Side-chain swaps in a minibinder against a Bacillales IrrE N-terminal-like domain-containing protein

The target is an IrrE N-terminal-like domain-containing protein from Bacillales.

Target sequence: MMLPDKIKIAGVNYAVERAEELNNDPGDMGECIYQKALIRIKSNMAMDKQHQTFIHEMIHACIEEAGFGEQDEDFVNRVSIILHQVLKDNDFAWLKSE

Starting binder: LEELLKKLVEKLEKAFEAQGDPAKEILEPLRNAYKEFGNEPIVKRLVAENANDPEAMAIQLFGIFHGLEMEKKKREQ

Predicted starting complex, target first:
Amino acid sequence: MMLPDKIKIAGVNYAVERAEELNNDPGDMGECIYQKALIRIKSNMAMDKQHQTFIHEMIHACIEEAGFGEQDEDFVNRVSIILHQVLKDNDFAWLKSE
Amino acid sequence: LEELLKKLVEKLEKAFEAQGDPAKEILEPLRNAYKEFGNEPIVKRLVAENANDPEAMAIQLFGIFHGLEMEKKKREQ
């Protein structure tokens, strides 16, 4: 999976930026700014870490945009790690046929 | 769209099974959520909106299933 410039999440068009610095805690790898519909991924990281982080932020954005009030950060972390590996190691292109 | 969702879930299940022990904490919740929530209108809309991007569909599906499960737990308190 490549990092796109934009992606539709739960019906909302999010912009995706790669950034040398994040606006939040300097130790973070990514951030999701819901009010701006913007995902920012720290660019000074290995590509696999950027992809993993992108999945993490997408899940957060999806839960938020779907209107759910609570998230389990440990679950989101675990899913983003395993799902990144699954998507990287398997070909899902056959599902694109309508 | 029901068939597309079924195929995606089946492919995810097989992929998680191939991962072994680290994935089991994800696999069982996926199976349970699909059985319970697979026909919810929000899930059907997700599938329709992402029919041409199965990787995006998979990512968002986990988000939606998680949100539905958390709402269920809150209601059962």
């Amino acid at each position: 999976m490549m990092l796109p410039d934009k992606i539709k999440i739960a019906g909302v068009n999010y912009a995706v930026e790669r950034a040398e610095e994040l606006n939040n805690d300097p130790g973070d790898m990514g951030e999701c700014i819901y009010q701006k519909a913007l995902i920012r991924i720290k660019s000074n990281m290995a590509m696999d870490k950027q992809h993993q982080t992108f999945i993490h932020e997408m899940i957060h954005a999806c839960i938020e945009e779907a209107g759910f009030g609570e998230q389990d950060e440990d679950f989101v972390n675990r899913v983003s790690i395993i799902l990144h590996q699954v998507l990287k190691d398997n070909d899902f292109a056959w599902l694109k046929s309508e | 769209l029901e068939e597309l969702l079924k195929k995606l879930v089946e492919k995810l299940e097989k992929a998680f099974e191939a991962q072994g022990d680290p994935a089991k904490e994800i696999l069982e919740p996926l199976r349970n959520a699909y059985k319970e929530f697979g026909n919810e209108p929000i899930v059907k809309r997700l599938v329709a909106e992402n029919a041409n991007d199965p990787e995006a569909m998979a990512i968002q599906l986990f988000g939606i299933f998680h949100g539905l499960e958390m709402e269920k737990k809150k209601r059962e308190q």

Every structure and binding outcome here comes from computation rather than measurement.

The first design is L8I/K11Y/H66F. Binder L8 and K11 touch target F92, with K11 also hydrogen bonding to the D91 backbone. Binder H66 meets target I63, D72 and F75 and bonds to the D72 backbone. If these swaps are applied, predicted binding goes down. I8 shifts to target L95, Y11 keeps its backbone bond and adds target N90 and W94, and F66 packs without the bond. No single culprit stands out. The starting binder remains the template, meaning the best design so far.

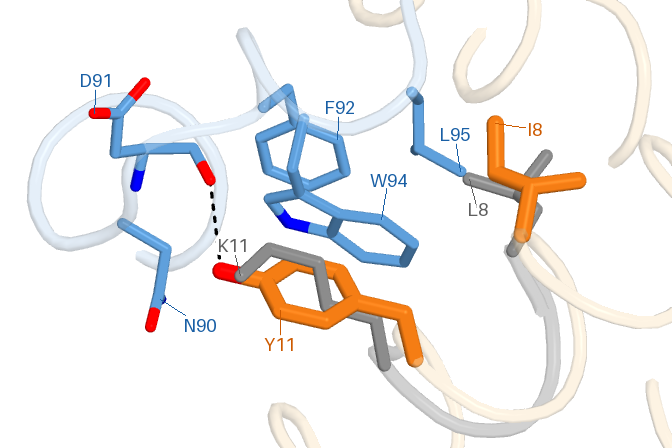
K11Y and L8I near target N90, D91, F92, W94 and L95, with old side chains gray, new ones orange and target residues blue. The close-ups each come from a single predicted structure, whose polar contacts are dashed; only those that persist from model to model count as bonds in the text.

Next is Q19A/P22R/G63A. Binder Q19 hydrogen bonds to target Q85, P22 grazes target I82, and G63 hardly reaches target I59 and I63. Should the binder carry these swaps, its affinity is expected to rise, and this becomes the template. A19 only brushes target Q85, R22 has no settled partner, and H66 loses its backbone bond, but A63 now rests on target I59 and C62. Its methyl plausibly fills a gap and steadies the helix, though the three swaps share the credit.

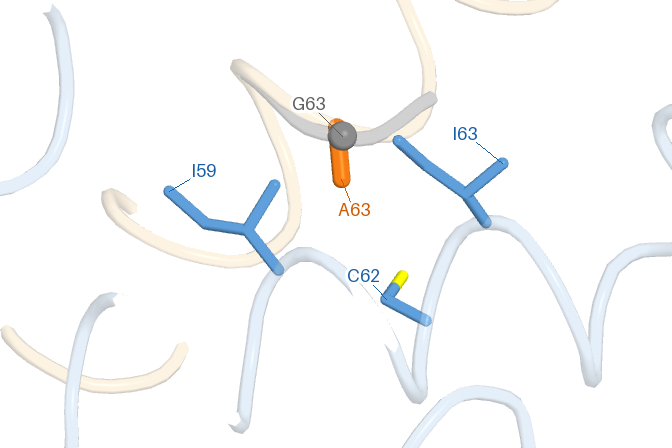
G63A beside target I59, C62 and I63.

In L4F/E49Q/E55L, the old L4 touches target L95, E49 bonds to the target G11 backbone, and E55 lies against target L87. The predicted binding outlook is strongly negative. The binder can no longer be placed reliably, so there are no contacts to explain why.

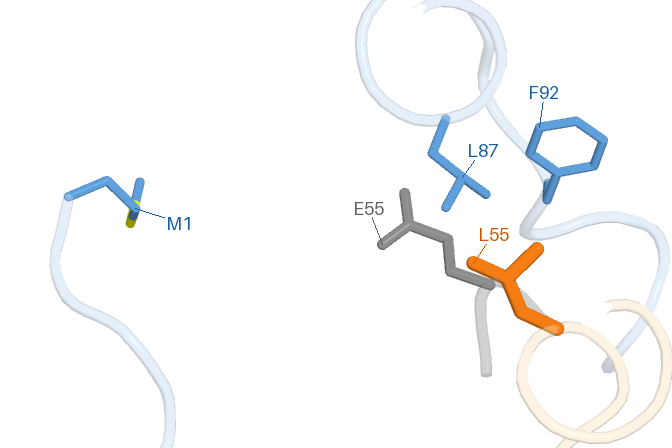
E55L with target M1, L87 and F92.

A15G/E25D changes an alanine resting on target V86 and a glutamate with no regular partner. Placed in the template, the pair leaves modelled binding about where it was and is not kept. D25 forms a salt bridge with target R78, while G15 only skims target V86 and N90. A gain and a loss may be cancelling.

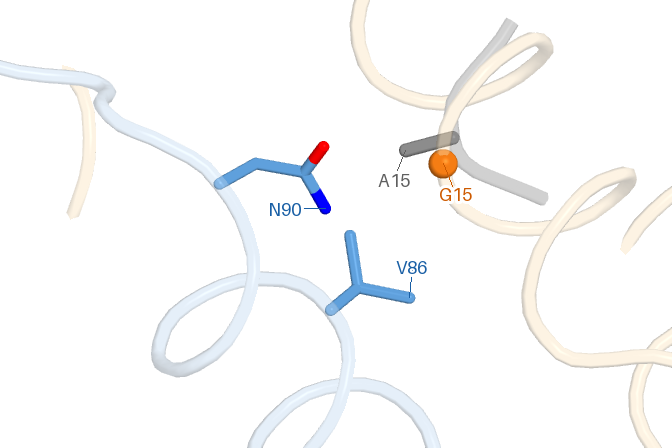
A15G beside target V86 and N90.

With A19S/P54M, the outgoing A19 brushes target Q85, and P54 sits against target F92, L95 and K96. This binder is a comparable hit in the prediction, so the template stays. S19 remains marginal, and M54 meets target F92 and W94 while binder L4, K7 and L8 lose contacts there. It looks like an even trade in packing.

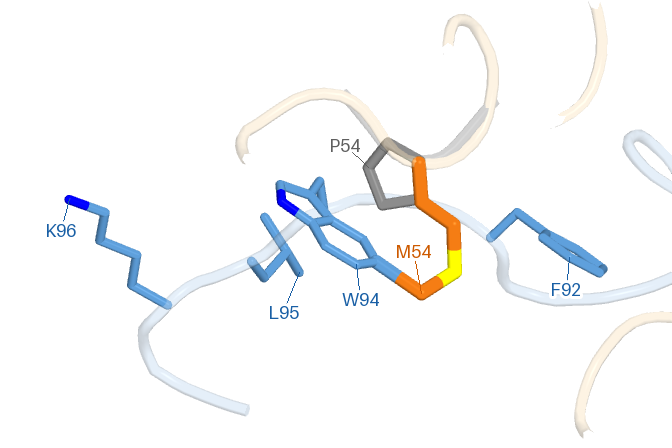
P54M among target F92, W94, L95 and K96.

Now take K11L/Q60H/A63G. Binder K11 bonds to the target D91 backbone and touches F92 and W94. Binder Q60 bonds to the backbone of target K8 and A10 and touches I9, M58 and C62, while A63 meets target I59 and C62. The swaps are predicted to make it bind far worse. No dependable complex emerges. The starting binder managed with G63, so I suspect the changes to the hydrogen-bonding residues contribute.

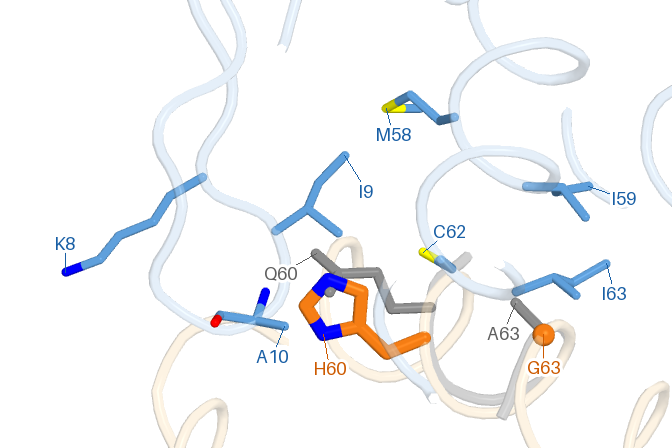
Q60H and A63G with target K8, A10, I59 and C62.

L46A/F62M replaces a leucine without lasting target contact and a ring lying on target V79 and L83. If both are applied, computed binding stays roughly flat, and neither is kept. M62 makes only glancing contact, and binder Q60 loses its bond to target A10 as binder E49 gains one, which may partly compensate.

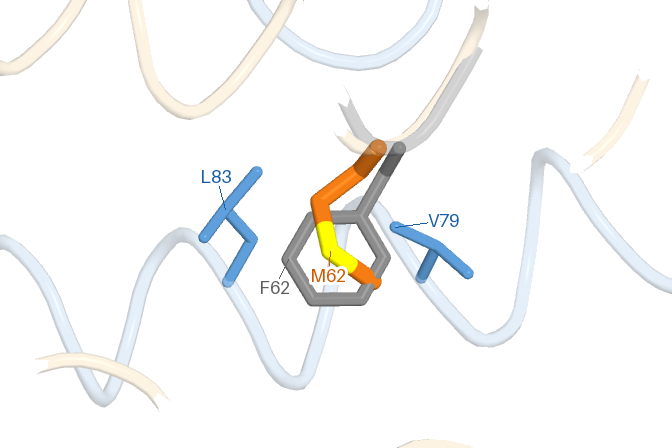
F62M beside target V79 and L83.

In L1D/E25D, neither original residue holds onto the target. Should the binder carry both aspartates, its predicted affinity rises, making this the new template. D1 stays free, while D25 again pairs with the positive charge of target R78. That bridge is the visible gain, but D1 could also help, since negative charge suits the start of a helix.

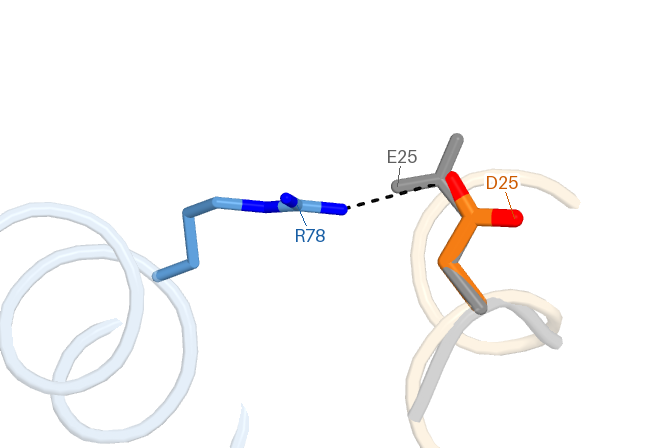
E25D with target R78.

A15I/E49R/P54V alters A15 on target V86, E49 at the target G11 backbone, and P54 on target F92 and L95. The computed binding outlook is very poor. With no trustworthy placement, the cause stays open.

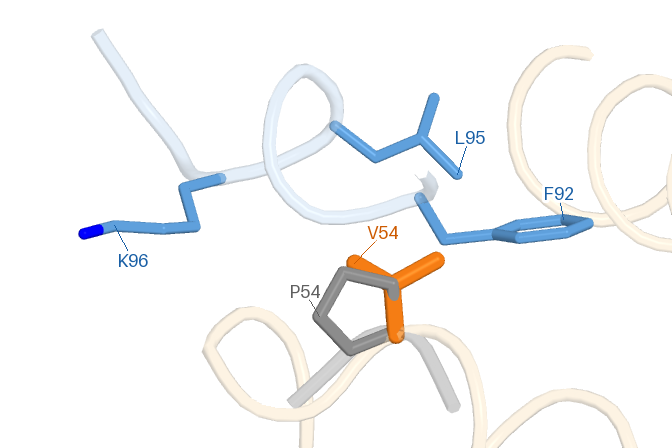
P54V, overlaid on the template's pose, near target F92, L95 and K96.

For L12P/A19V, binder L12 starts on target F92 and A19 just reaches target Q85. In the template, these swaps shift predicted binding sharply for the worse. P12 loses hold of the target, V19 grazes target N90, binder L8 and K11 leave target F92, and the bond to target D91 goes. Proline lacks the backbone NH a helix needs, so it probably distorts the first helix.

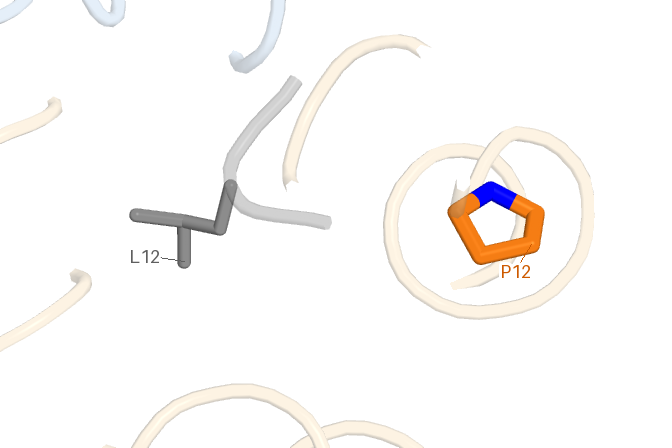
L12P, with the old binder overlaid on the new pose.

K7Y/A63L enlarges a lysine that skims target L95 and the alanine against target I59 and C62. This binder is predicted to be a much weaker hit than the template. Its position is too uncertain to read contacts from, but leucine may overfill a space that accepts glycine or alanine.

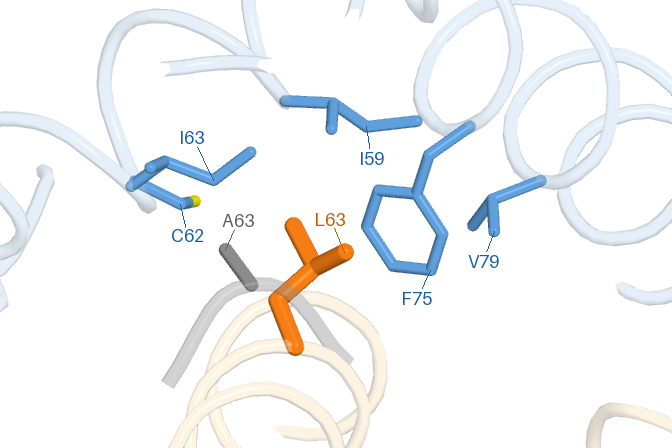
A63L among target I59, C62, I63, F75 and V79.

A15I/E55I starts from A15 on target V86 and E55 on target M1 and L87. The pair makes the binder bind far worse in the model. I15 adds target N90 and F92, and I55 keeps only target L87. Meanwhile binder K11 loses its backbone bond and binder I26 leaves target V79. The branched I15 may be nudging the helix out of place, though I55 could also be responsible.

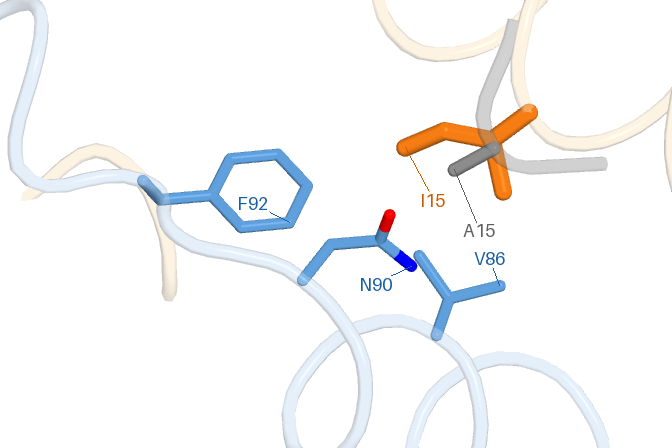
A15I beside target V86, N90 and F92.

In L8W/K11W/L68F, binder L8 touches target F92 and L95, K11 holds target D91, F92 and W94, and L68 meets target F68. If these aromatics go in, binding is expected to go down. The new F68 keeps its partner, but W8 loses target L95, W11 gains target N90 while giving up the backbone bond, and binder L12 leaves target F92. Two tryptophans probably crowd this patch.

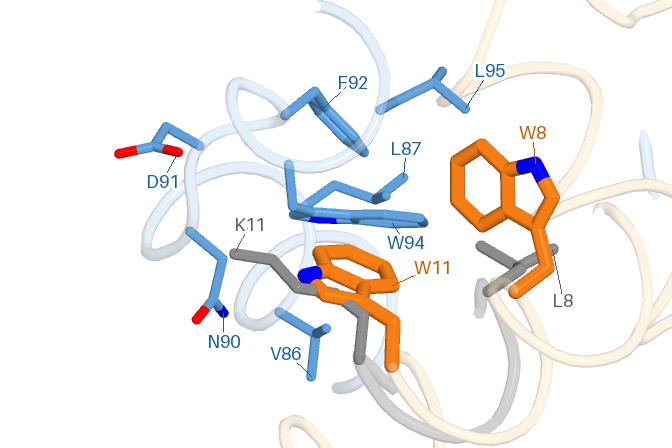
K11W and L8W near target N90, D91, F92, W94 and L95.

D53W/P54W/Q60E replaces D53, which grazes target I7, P54 on target F92 and L95, and Q60 at the backbone of target K8 and A10. Should the binder carry all three, its modelled affinity falls steeply. No reliable arrangement is found. Charged glutamate cannot donate hydrogen bonds as glutamine does, although the added bulk is an equally plausible cause.

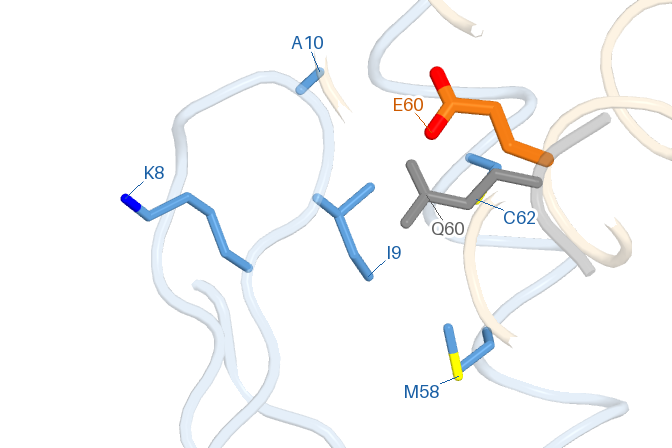
Q60E with target K8, I9, A10, M58 and C62.

N50K/Q60I changes that same glutamine and an asparagine that hardly reaches target K8. This binder is a weaker predicted hit than the template. K50 bonds to the target K8 backbone, while I60 keeps target M58 and C62 but loses I9 and the glutamine's hydrogen bonds. The new bond apparently cannot replace them.

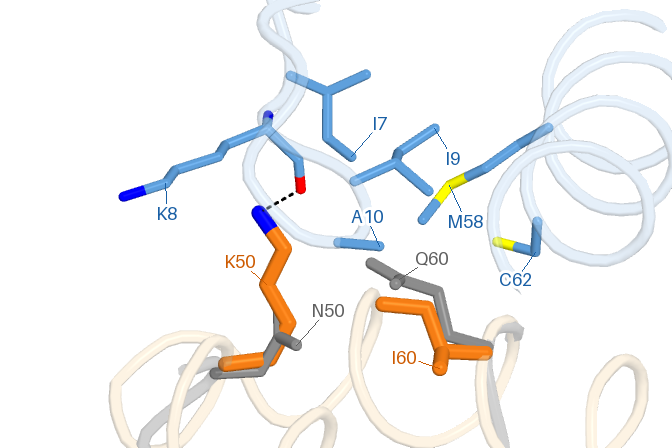
Q60I and N50K near target K8, A10, M58 and C62.

For K11R/L12Y/H66A, binder K11 begins on target D91, F92 and W94, L12 on target F92, and H66 on target F75. Placed in the template, the set shifts computed binding very unfavorably. A66 keeps its contact and Y12 spreads onto target V86 and L87, but R11 retains only target W94, and binder L8 leaves target F92. The tyrosine may be displacing its neighbors.

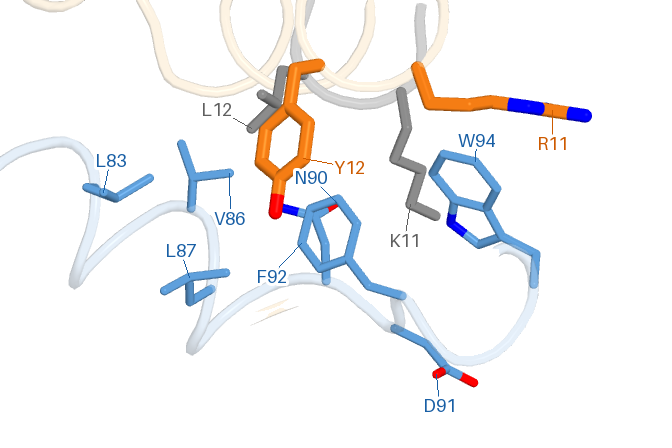
K11R and L12Y near target V86, L87, D91, F92 and W94.

K11E/L68V reverses the charge of the lysine bonded to target D91 and shortens the leucine on target F68. The prediction is a far weaker hit. E11 still lies on target F92 and W94, and V68 on target F68, but the backbone bond is gone and binder M70 leaves target E70. Losing lysine's hydrogen-bond donor is a likely contributor.

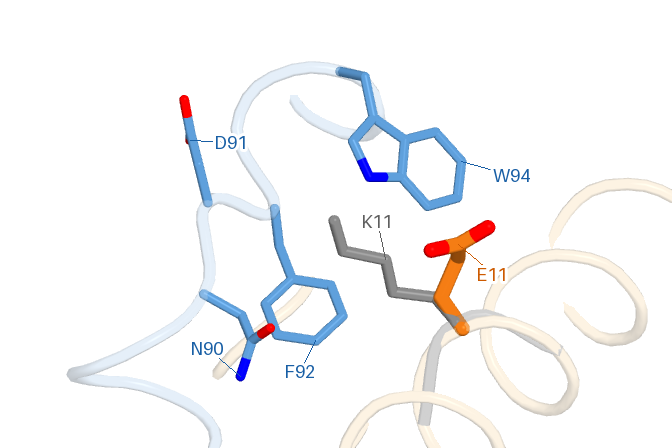
K11E beside target N90, D91, F92 and W94.

The best design overall carries L1D/Q19A/P22R/E25D/G63A. It has a confidently modelled interface and is predicted to bind far better than the start.

Final binder: DEELLKKLVEKLEKAFEAAGDRAKDILEPLRNAYKEFGNEPIVKRLVAENANDPEAMAIQLFAIFHGLEMEKKKREQ

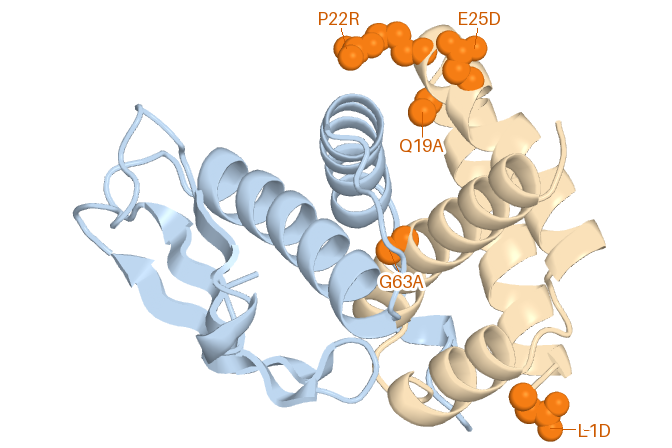
The final complex, with the target pale blue, the binder pale orange and side chains that differ from the start as orange spheres.

For this target, the predictions favor a closely fitted hydrophobic face. Binder L8, L12 and P54 gather around target F92, while A15, F16 and I26 cover target V79, I82 and V86. On the binder's fourth helix, I59 meets target I55, M58, L83 and L87, F62 lies on target V79 and L83, a small A63 fits against target I59 and C62, and L68 meets target F68. Methionine appears tolerable at binder positions 54 and 62.

Around that face, they favor lysine at 11 for the target D91 backbone, glutamine at 60 for the target K8 and A10 backbone, and aspartate at 25 facing target R78. Binder E49 adds a bond to target G11, and K74 a salt bridge to target E70. They disfavor replacing binder K11, E55 or Q60, putting proline in the first helix, and adding bulk at 8, 12, 15 or 63. Because the swaps all came in groups, each of these preferences is an inference.